An isoleucine near the end of a helix sits at the center of this site on the target, a bacterial ABM domain-containing protein. Charged helical residues lie to one side of it, and a proline-containing loop leads into a strand on the other. The binder is an 85-residue miniprotein. All structures here, and all verdicts on binding, are computed rather than measured.

Target sequence: MALQDQPAYIIKMRAKPGLGDQLFELATAGMKKSGSSDRFIMAREDEDPDVLWNFEVFRSEEVKDAYENGPLADELRDEIIGLLAEPPMRIPVHPYSALPADPS

Starting binder: MKLEEIDESELNLRKFDPSFAEEPKAYRYESDGVTYQILVMKTKKGKVYLSVAESDGNPIAVIDLDGKDVDISEEEVVERVESVI

Folding the sequences together gives this model.
Amino acid sequence: MALQDQPAYIIKMRAKPGLGDQLFELATAGMKKSGSSDRFIMAREDEDPDVLWNFEVFRSEEVKDAYENGPLADELRDEIIGLLAEPPMRIPVHPYSALPADPS
Amino acid sequence: MKLEEIDESELNLRKFDPSFAEEPKAYRYESDGVTYQILVMKTKKGKVYLSVAESDGNPIAVIDLDGKDVDISEEEVVERVESVI
Repeated sequence: MALQDQPAYIIKMRAKPGLGDQLFELATAGMKKSGSSDRFIMAREDEDPDVLWNFEVFRSEEVKDAYENGPLADELRDEIIGLLAEPPMRIPVHPYSALPADPS
Repeated sequence: MKLEEIDESELNLRKFDPSFAEEPKAYRYESDGVTYQILVMKTKKGKVYLSVAESDGNPIAVIDLDGKDVDISEEEVVERVESVI
């Protein structure tokens, strides 16, 4: 499947003050455990260590739907929402280009 | 101050993700010329939260409703939202 056909999200999450480390560890572990994406980049804002950005690319629409409706996503969301200071922002996108073009 | 229950499909998806909620209730609220969207949601483990954001702007807050059900009164929804906006 070409990169431009893969569903993806740009996500912003703001942790409650001082909980940024906990949020980052939980979100990273959850994405690794799911195995549903062939790329993600989690970044912390330089000016606010409690703010996480994530760009995650799912292998396909079918894999995305299976993850989002599955128990691992449910468990992760239940744990994350208690750490958040505000609602997450989630923007559906499709990647345009990347280096390396192949995630391996 | 006007609170109106809305269908969850009217929520700005970039600001809310109702997909992880069981029994979601969504509202529109107007206060001092600003329009807000509100989602009261119950997680699959039974925790209840209230999320509020401006309709076309900034996220505001997530409030733990501490064991309440999603059928809390509209008066309490307004009270909780007013405490954070």

That isoleucine is target I81, initially contacted by binder F20, M41, Y49 and V62. Two backbone-to-backbone hydrogen bonds join the chains, from binder R14 to target R90 and from binder V62 to target A85. Binder D17 and K44 form salt bridges with target R90 and D74, respectively. Mutations are always in the binder, and each variant is compared with its parent, the best design so far.

At a quick pass, F20E+S51Y seems to hurt predicted binding. In the parent, loop residue F20 rests against target R77 and I81, and S51, on strand 4, meets target P87. Glutamate probably makes a poor substitute for a ring beside I81, but the variant has no reliable pose to confirm this.

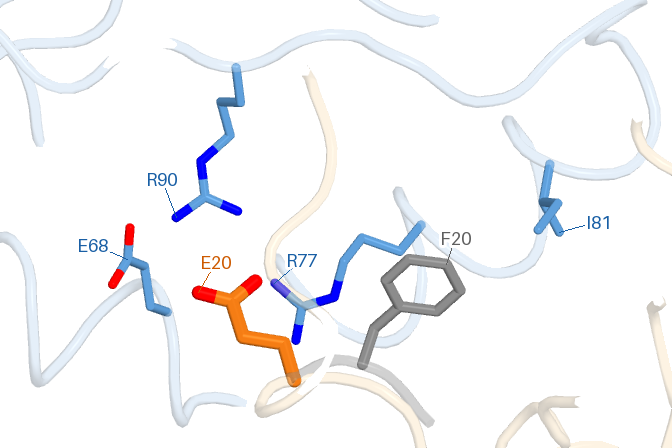
F20E laid onto the parent's pose, with the old side chain gray, the new one orange, and target residues including R77 and I81 blue. In every panel, a dashed line is a polar contact in that particular model; only those that persist from model to model count as bonds in the text.

Under K15V+M41Y, predicted binding is far better, and this variant becomes the parent. Loop residue 15 keeps its contact with target M89, a nonpolar partner that plausibly suits valine better than lysine. On strand 3, Y41 only grazes target I81, where methionine made fuller contact. The contacts alone do not explain so large a gain.

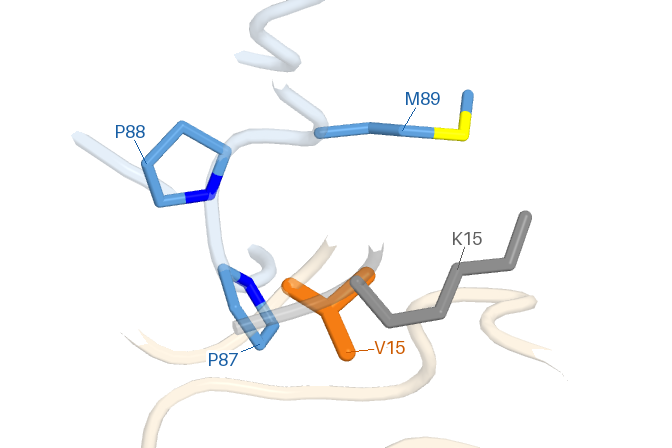
K15V beside target P87, P88 and M89.

The V15M+K47R+I60N+V62F variant's modelled grip is far looser than the parent's, and it cannot be placed with confidence. Of the residues replaced, V62 on strand 5 is the most engaged, touching target I81, A85, E86 and P87. Phenylalanine may be too bulky where the two backbones approach closely, though the other mutations could share the blame.

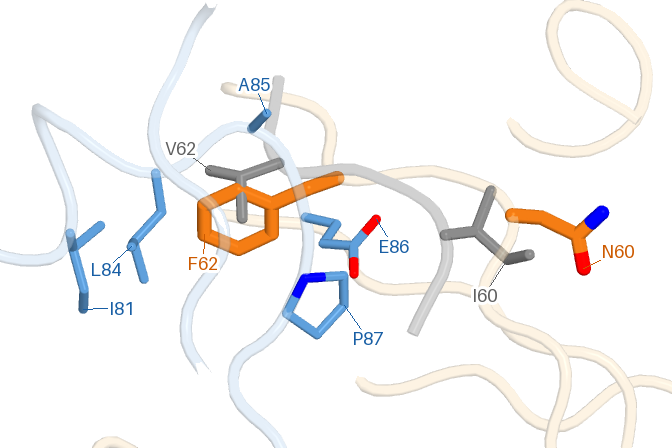
V62F and I60N with target I81 and L84 through P87.

A first look at L13P+V62I suggests improved binding in the model, so both mutations are kept. Loop position 13 remains at the fringe of target R90. I62 preserves the backbone hydrogen bond to target A85 and trades contact with I81 for L84. Its extra carbon may fit the target loop better, while proline may stiffen the binder's own loop.

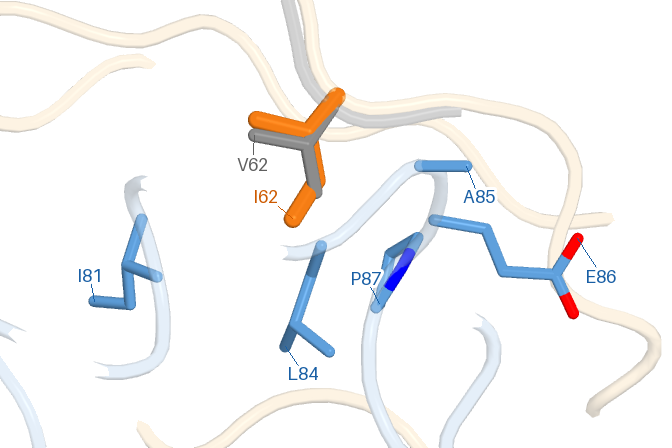
V62I with target I81 and L84 through P87.

With K45H+S51T, computed binding is far worse. Yet H45, in a loop, keeps the lysine's contact with target D78 and adds a hydrogen bond, and T51 lies more fully against target P87 than serine does. These contacts do not account for the loss, a reminder that a busier interface need not be a better one.

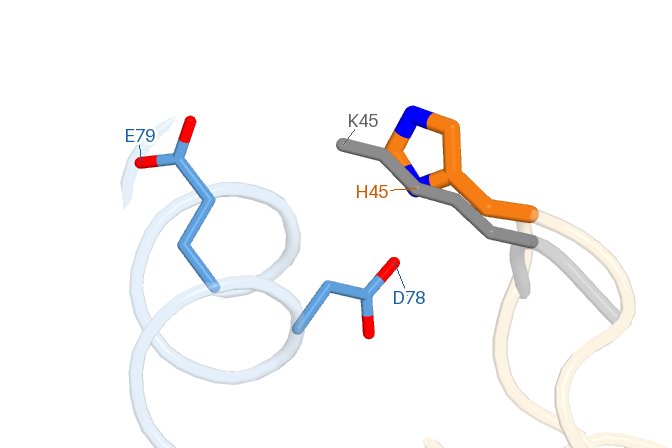
K45H near target D78 and E79.

The K44N+S51M+V52I+I62V variant is predicted to hold the target more loosely. Loop residue 44 exchanges its salt bridge with target D74 for a backbone hydrogen bond to D78, and V62 touches target I81 in place of L84. M51 reaches target I81 and P87, while position 52 stays marginal. The lost salt bridge and shorter residue 62 may outweigh what methionine adds.

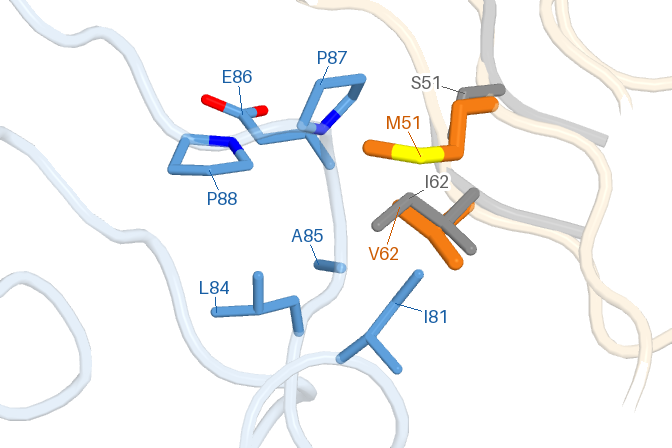
I62V and S51M with target I81 and L84 through P88.

On a quick reading, F20W+S51V seems to hurt predicted binding badly. W20 extends beyond target R77 to I81 and P88, V51 settles against target P87, and binder Y41 gains contact with target I81. Again the added contacts do not explain the result. Both this variant and the one carrying T51 put a beta-branched residue at 51, a possible but untested common cause.

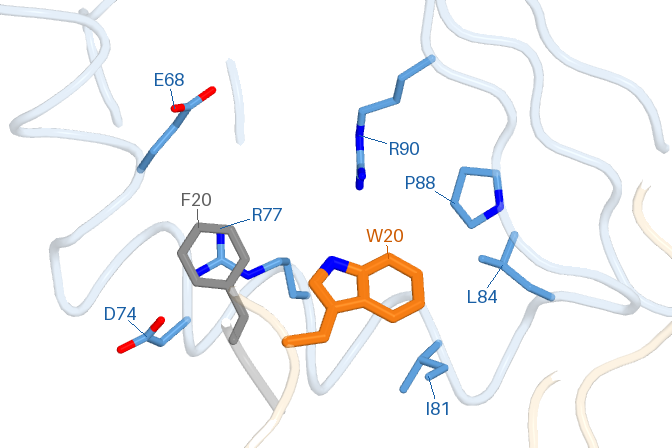
F20W among target residues including R77, I81 and P88.

Under V15M+T43N+K45N+I62K, binding is expected to be far worse, and no dependable pose emerges. In the parent, T43 on strand 3 hydrogen-bonds to target D78, K45 touches the same aspartate, and I62 lies along the target loop. Lysine at 62 would bring a charge into largely nonpolar surroundings, a likely cost on top of any disturbance around D78.

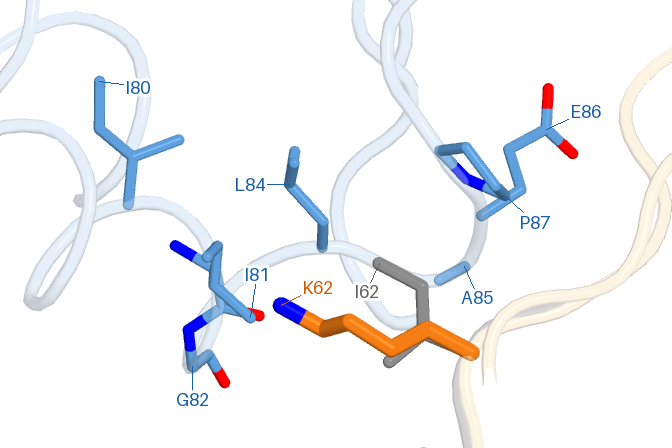
I62K laid onto the parent's pose, near target residues including I81, L84 and A85.

For R14G+F20A+Y49M+I62M, the predicted grip is far looser, with no trustworthy placement. The mutations replace R14 against target M89 and I91, F20 against target R77, Y49 against target I81, and I62 against the target loop. Losing two rings and adding a flexible glycine probably weakens several supports at once.

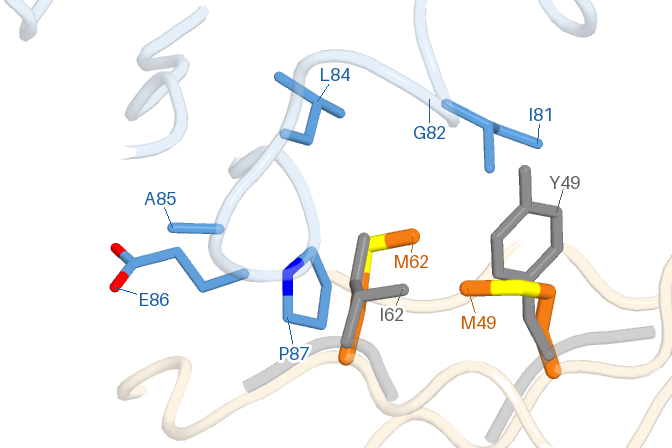
I62M and Y49M with target I81, G82 and L84 through P87.

At first pass, S19G+F20Y+E22K+S51L seems to help modelled binding, and all four mutations carry forward. Y20 touches target I81 as well as R77, L51 rests on target P87, and G19 skims R77. Loop residue 22, previously without a steady partner, forms a salt bridge with target D74, although it also approaches the positive R77.

Elsewhere, binder D17 gains a salt bridge with target R77 and binder Y41 a hydrogen bond to target D78, while binder K44 lets go of D74 and K45 of D78. Better charge pairing and nonpolar coverage may both contribute, but no mutation can be credited alone.

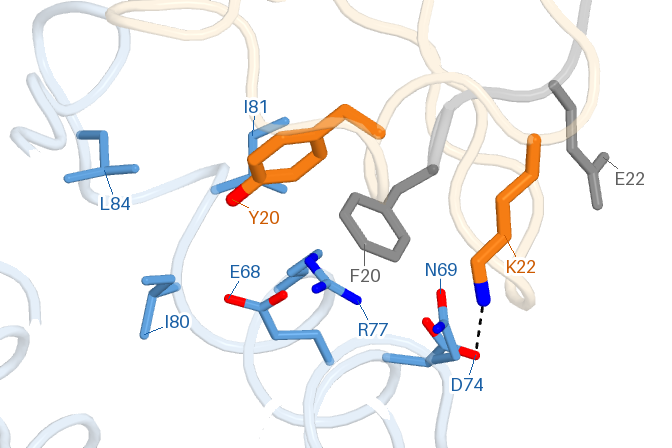
F20Y and E22K with target residues including D74, R77 and I81.

Under D17L+K22M+Y41R+V52F, predicted binding is worse. Leucine at loop position 17 cannot form the salt bridges to target R77 and R90, M22 loses the one to target D74, and binder Y20 slips off R77 and I81. New salt bridges from R41 to target D78 and from binder K44 to D74 apparently fail to compensate. F52 remains peripheral.

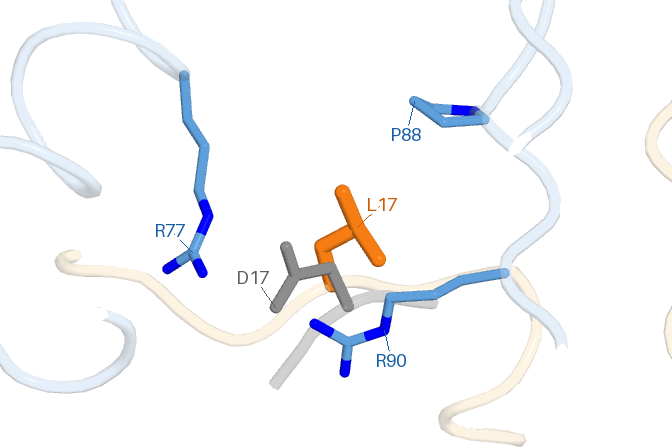
D17L beside target R77, P88 and R90.

The Y20F+P59A variant's computed grip is about as tight as before, so the parent stays. F20 covers target R77 and I81 just as tyrosine does, suggesting that the ring matters more than its hydroxyl. Loop residue A59 keeps target E86 and P87. Both it and binder V15 lose target M89, at little apparent net cost.

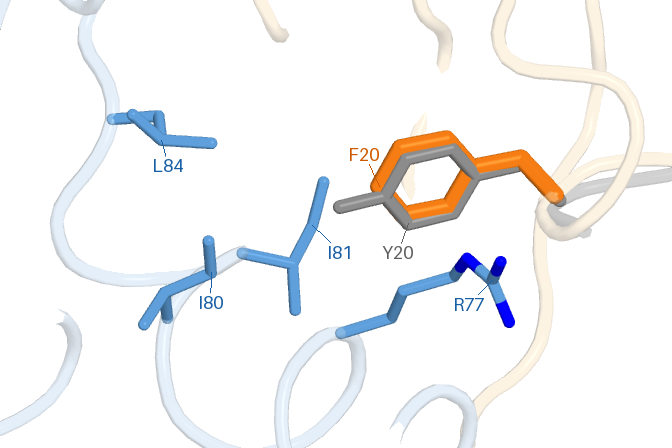
Y20F with target R77, I80, I81 and L84.

A quick assessment of D17N+I62L points to much weaker predicted binding. Asparagine has nearly aspartate's shape but lacks its charge, and the salt bridges to target R77 and R90 disappear, as does the one from binder K22 to target D74. L62 keeps the backbone bond to target A85 but loses L84 and P87. Even conservative-looking swaps can remove useful charge and shape.

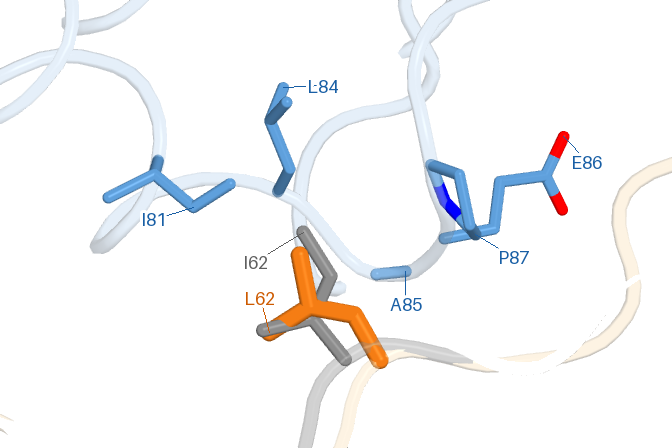
I62L with target I81 and L84 through P87.

With I60M+A61F, modelled binding is far worse. Both strand 5 positions only brush the target in the parent. M60 now lies against target E86, P87 and M89, the very contacts that binder P59 loses, while F61 stays at the margin. Methionine seems to displace an existing contact, and the larger residues may also strain the binder's fold.

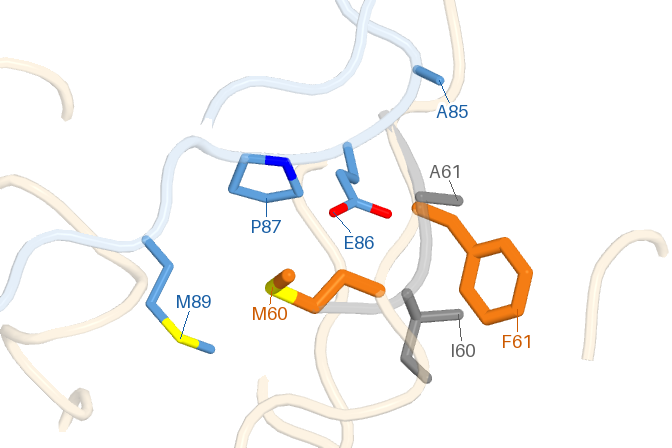
I60M and A61F with target A85, E86, P87 and M89.

The Y49T+I62H variant is expected to grip far more loosely. On strand 4, T49 no longer reaches target I81 and G82. H62 hydrogen-bonds to the backbone of target I81 and L84, but gives up isoleucine's packing against them and P87. The new polar bonds probably do not repay the lost nonpolar contact, especially as binder Y20 also leaves I81.

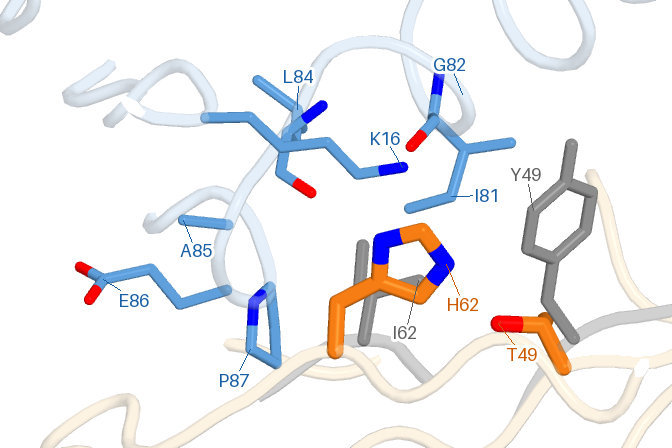
I62H and Y49T with target residues including I81, G82, L84 and A85.

At a glance, D17F+I60Y seems to damage predicted binding severely. F17 leans on target P88 and R90 but forms neither of aspartate's salt bridges, and Y60 makes as little contact as isoleucine did. Binder L51 gains target I81 while Y20 loses it. The two target arginines appear to favor a carboxylate over a ring.

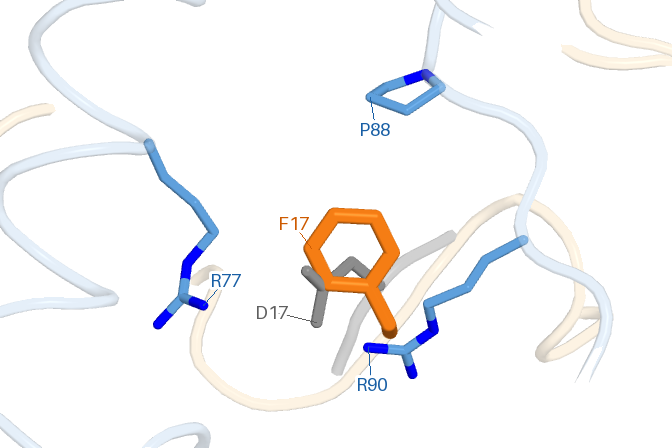
D17F beside target R77, P88 and R90.

Under Y20V+Y41M, computed binding is worse. V20 still meets target R77 but falls short of I81. M41 keeps contact with target I81 but lacks the hydroxyl for a hydrogen bond to D78. Each tyrosine serves two target residues and each replacement only one, which may explain the decline.

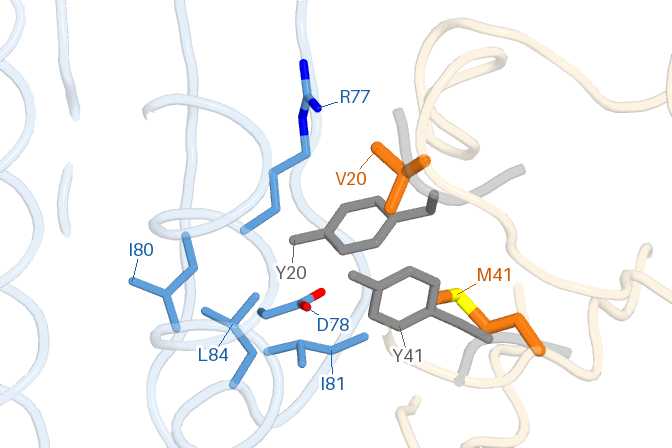
Y20V and Y41M with target residues including R77, D78 and I81.

The D17E+G19W+Y20E+K44H variant's predicted hold is looser than the parent's. E17 retains the charge yet loses both salt bridges, and E20 has no lasting contact. W19 spreads over target R77, I80, I81, L84 and P88, and H44 adds contacts with target D74 and D78. Tryptophan may partly stand in for the missing ring at 20 without restoring the loop's charge pairing.

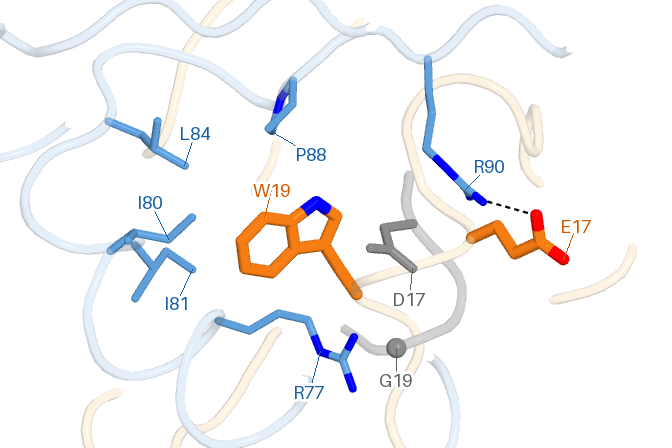
G19W and D17E with target residues including R77, I81, P88 and R90.

A quick pass on Y20N+K45L+D56S+I62R predicts a large loss of binding, with no convincing pose. Loop residues K45 and D56 have no steady target contact in the parent, so suspicion falls on the other two positions. N20 removes the ring from target R77 and I81, and R62 puts a long, charged side chain where isoleucine fits.

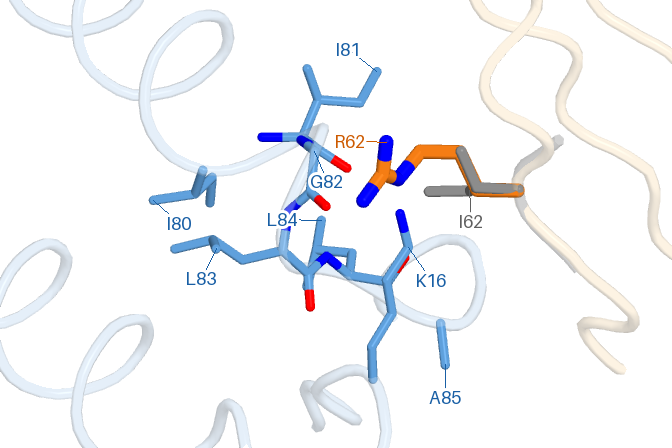
I62R laid onto the parent's pose, near target residues including I81, L84 and A85.

The best design overall is the one completed by S19G+F20Y+E22K+S51L, which also inherits K15V+M41Y and L13P+V62I. Its predicted binding is far better than the starting binder's, and its interface is modelled with confidence.

Final binder: MKLEEIDESELNPRVFDPGYAKEPKAYRYESDGVTYQILVYKTKKGKVYLLVAESDGNPIAIIDLDGKDVDISEEEVVERVESVI

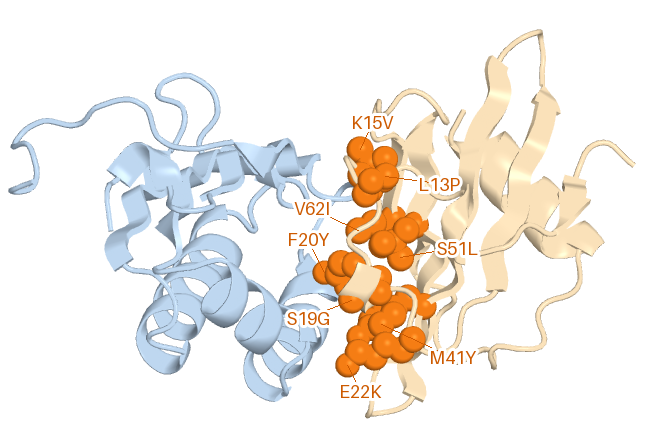
The whole final complex, with the target pale blue, the binder pale orange, and side chains that differ from the start as orange spheres.

The predictions favor a binder that surrounds target I81 and the following loop with well-fitted nonpolar groups, while keeping backbone hydrogen bonds from binder 14 to target R90 and from binder 62 to target A85. Since every variant combines mutations, the preferences at single positions are inferences. Isoleucine looks best at 62, with valine workable. Position 20 favors phenylalanine or tyrosine against target R77 and I81, and tyrosine at 49 covers target I81 and G82. Binder V15, L51 and P59 extend this surface over target P87 and M89, although alanine seems tolerated at 59.

Around that center, the predictions favor specific polar partners: aspartate at 17 between target R77 and R90, tyrosine at 41 to reach both target D78 and I81, and a lysine, here at 22, near target D74. They argue against charged, aromatic or differently shaped side chains at 62, small or strongly polar residues or tryptophan at 20, any of the tested replacements for D17, and extra bulk at 60 and 61. Added contacts elsewhere are no dependable substitute for this packing and charge pairing.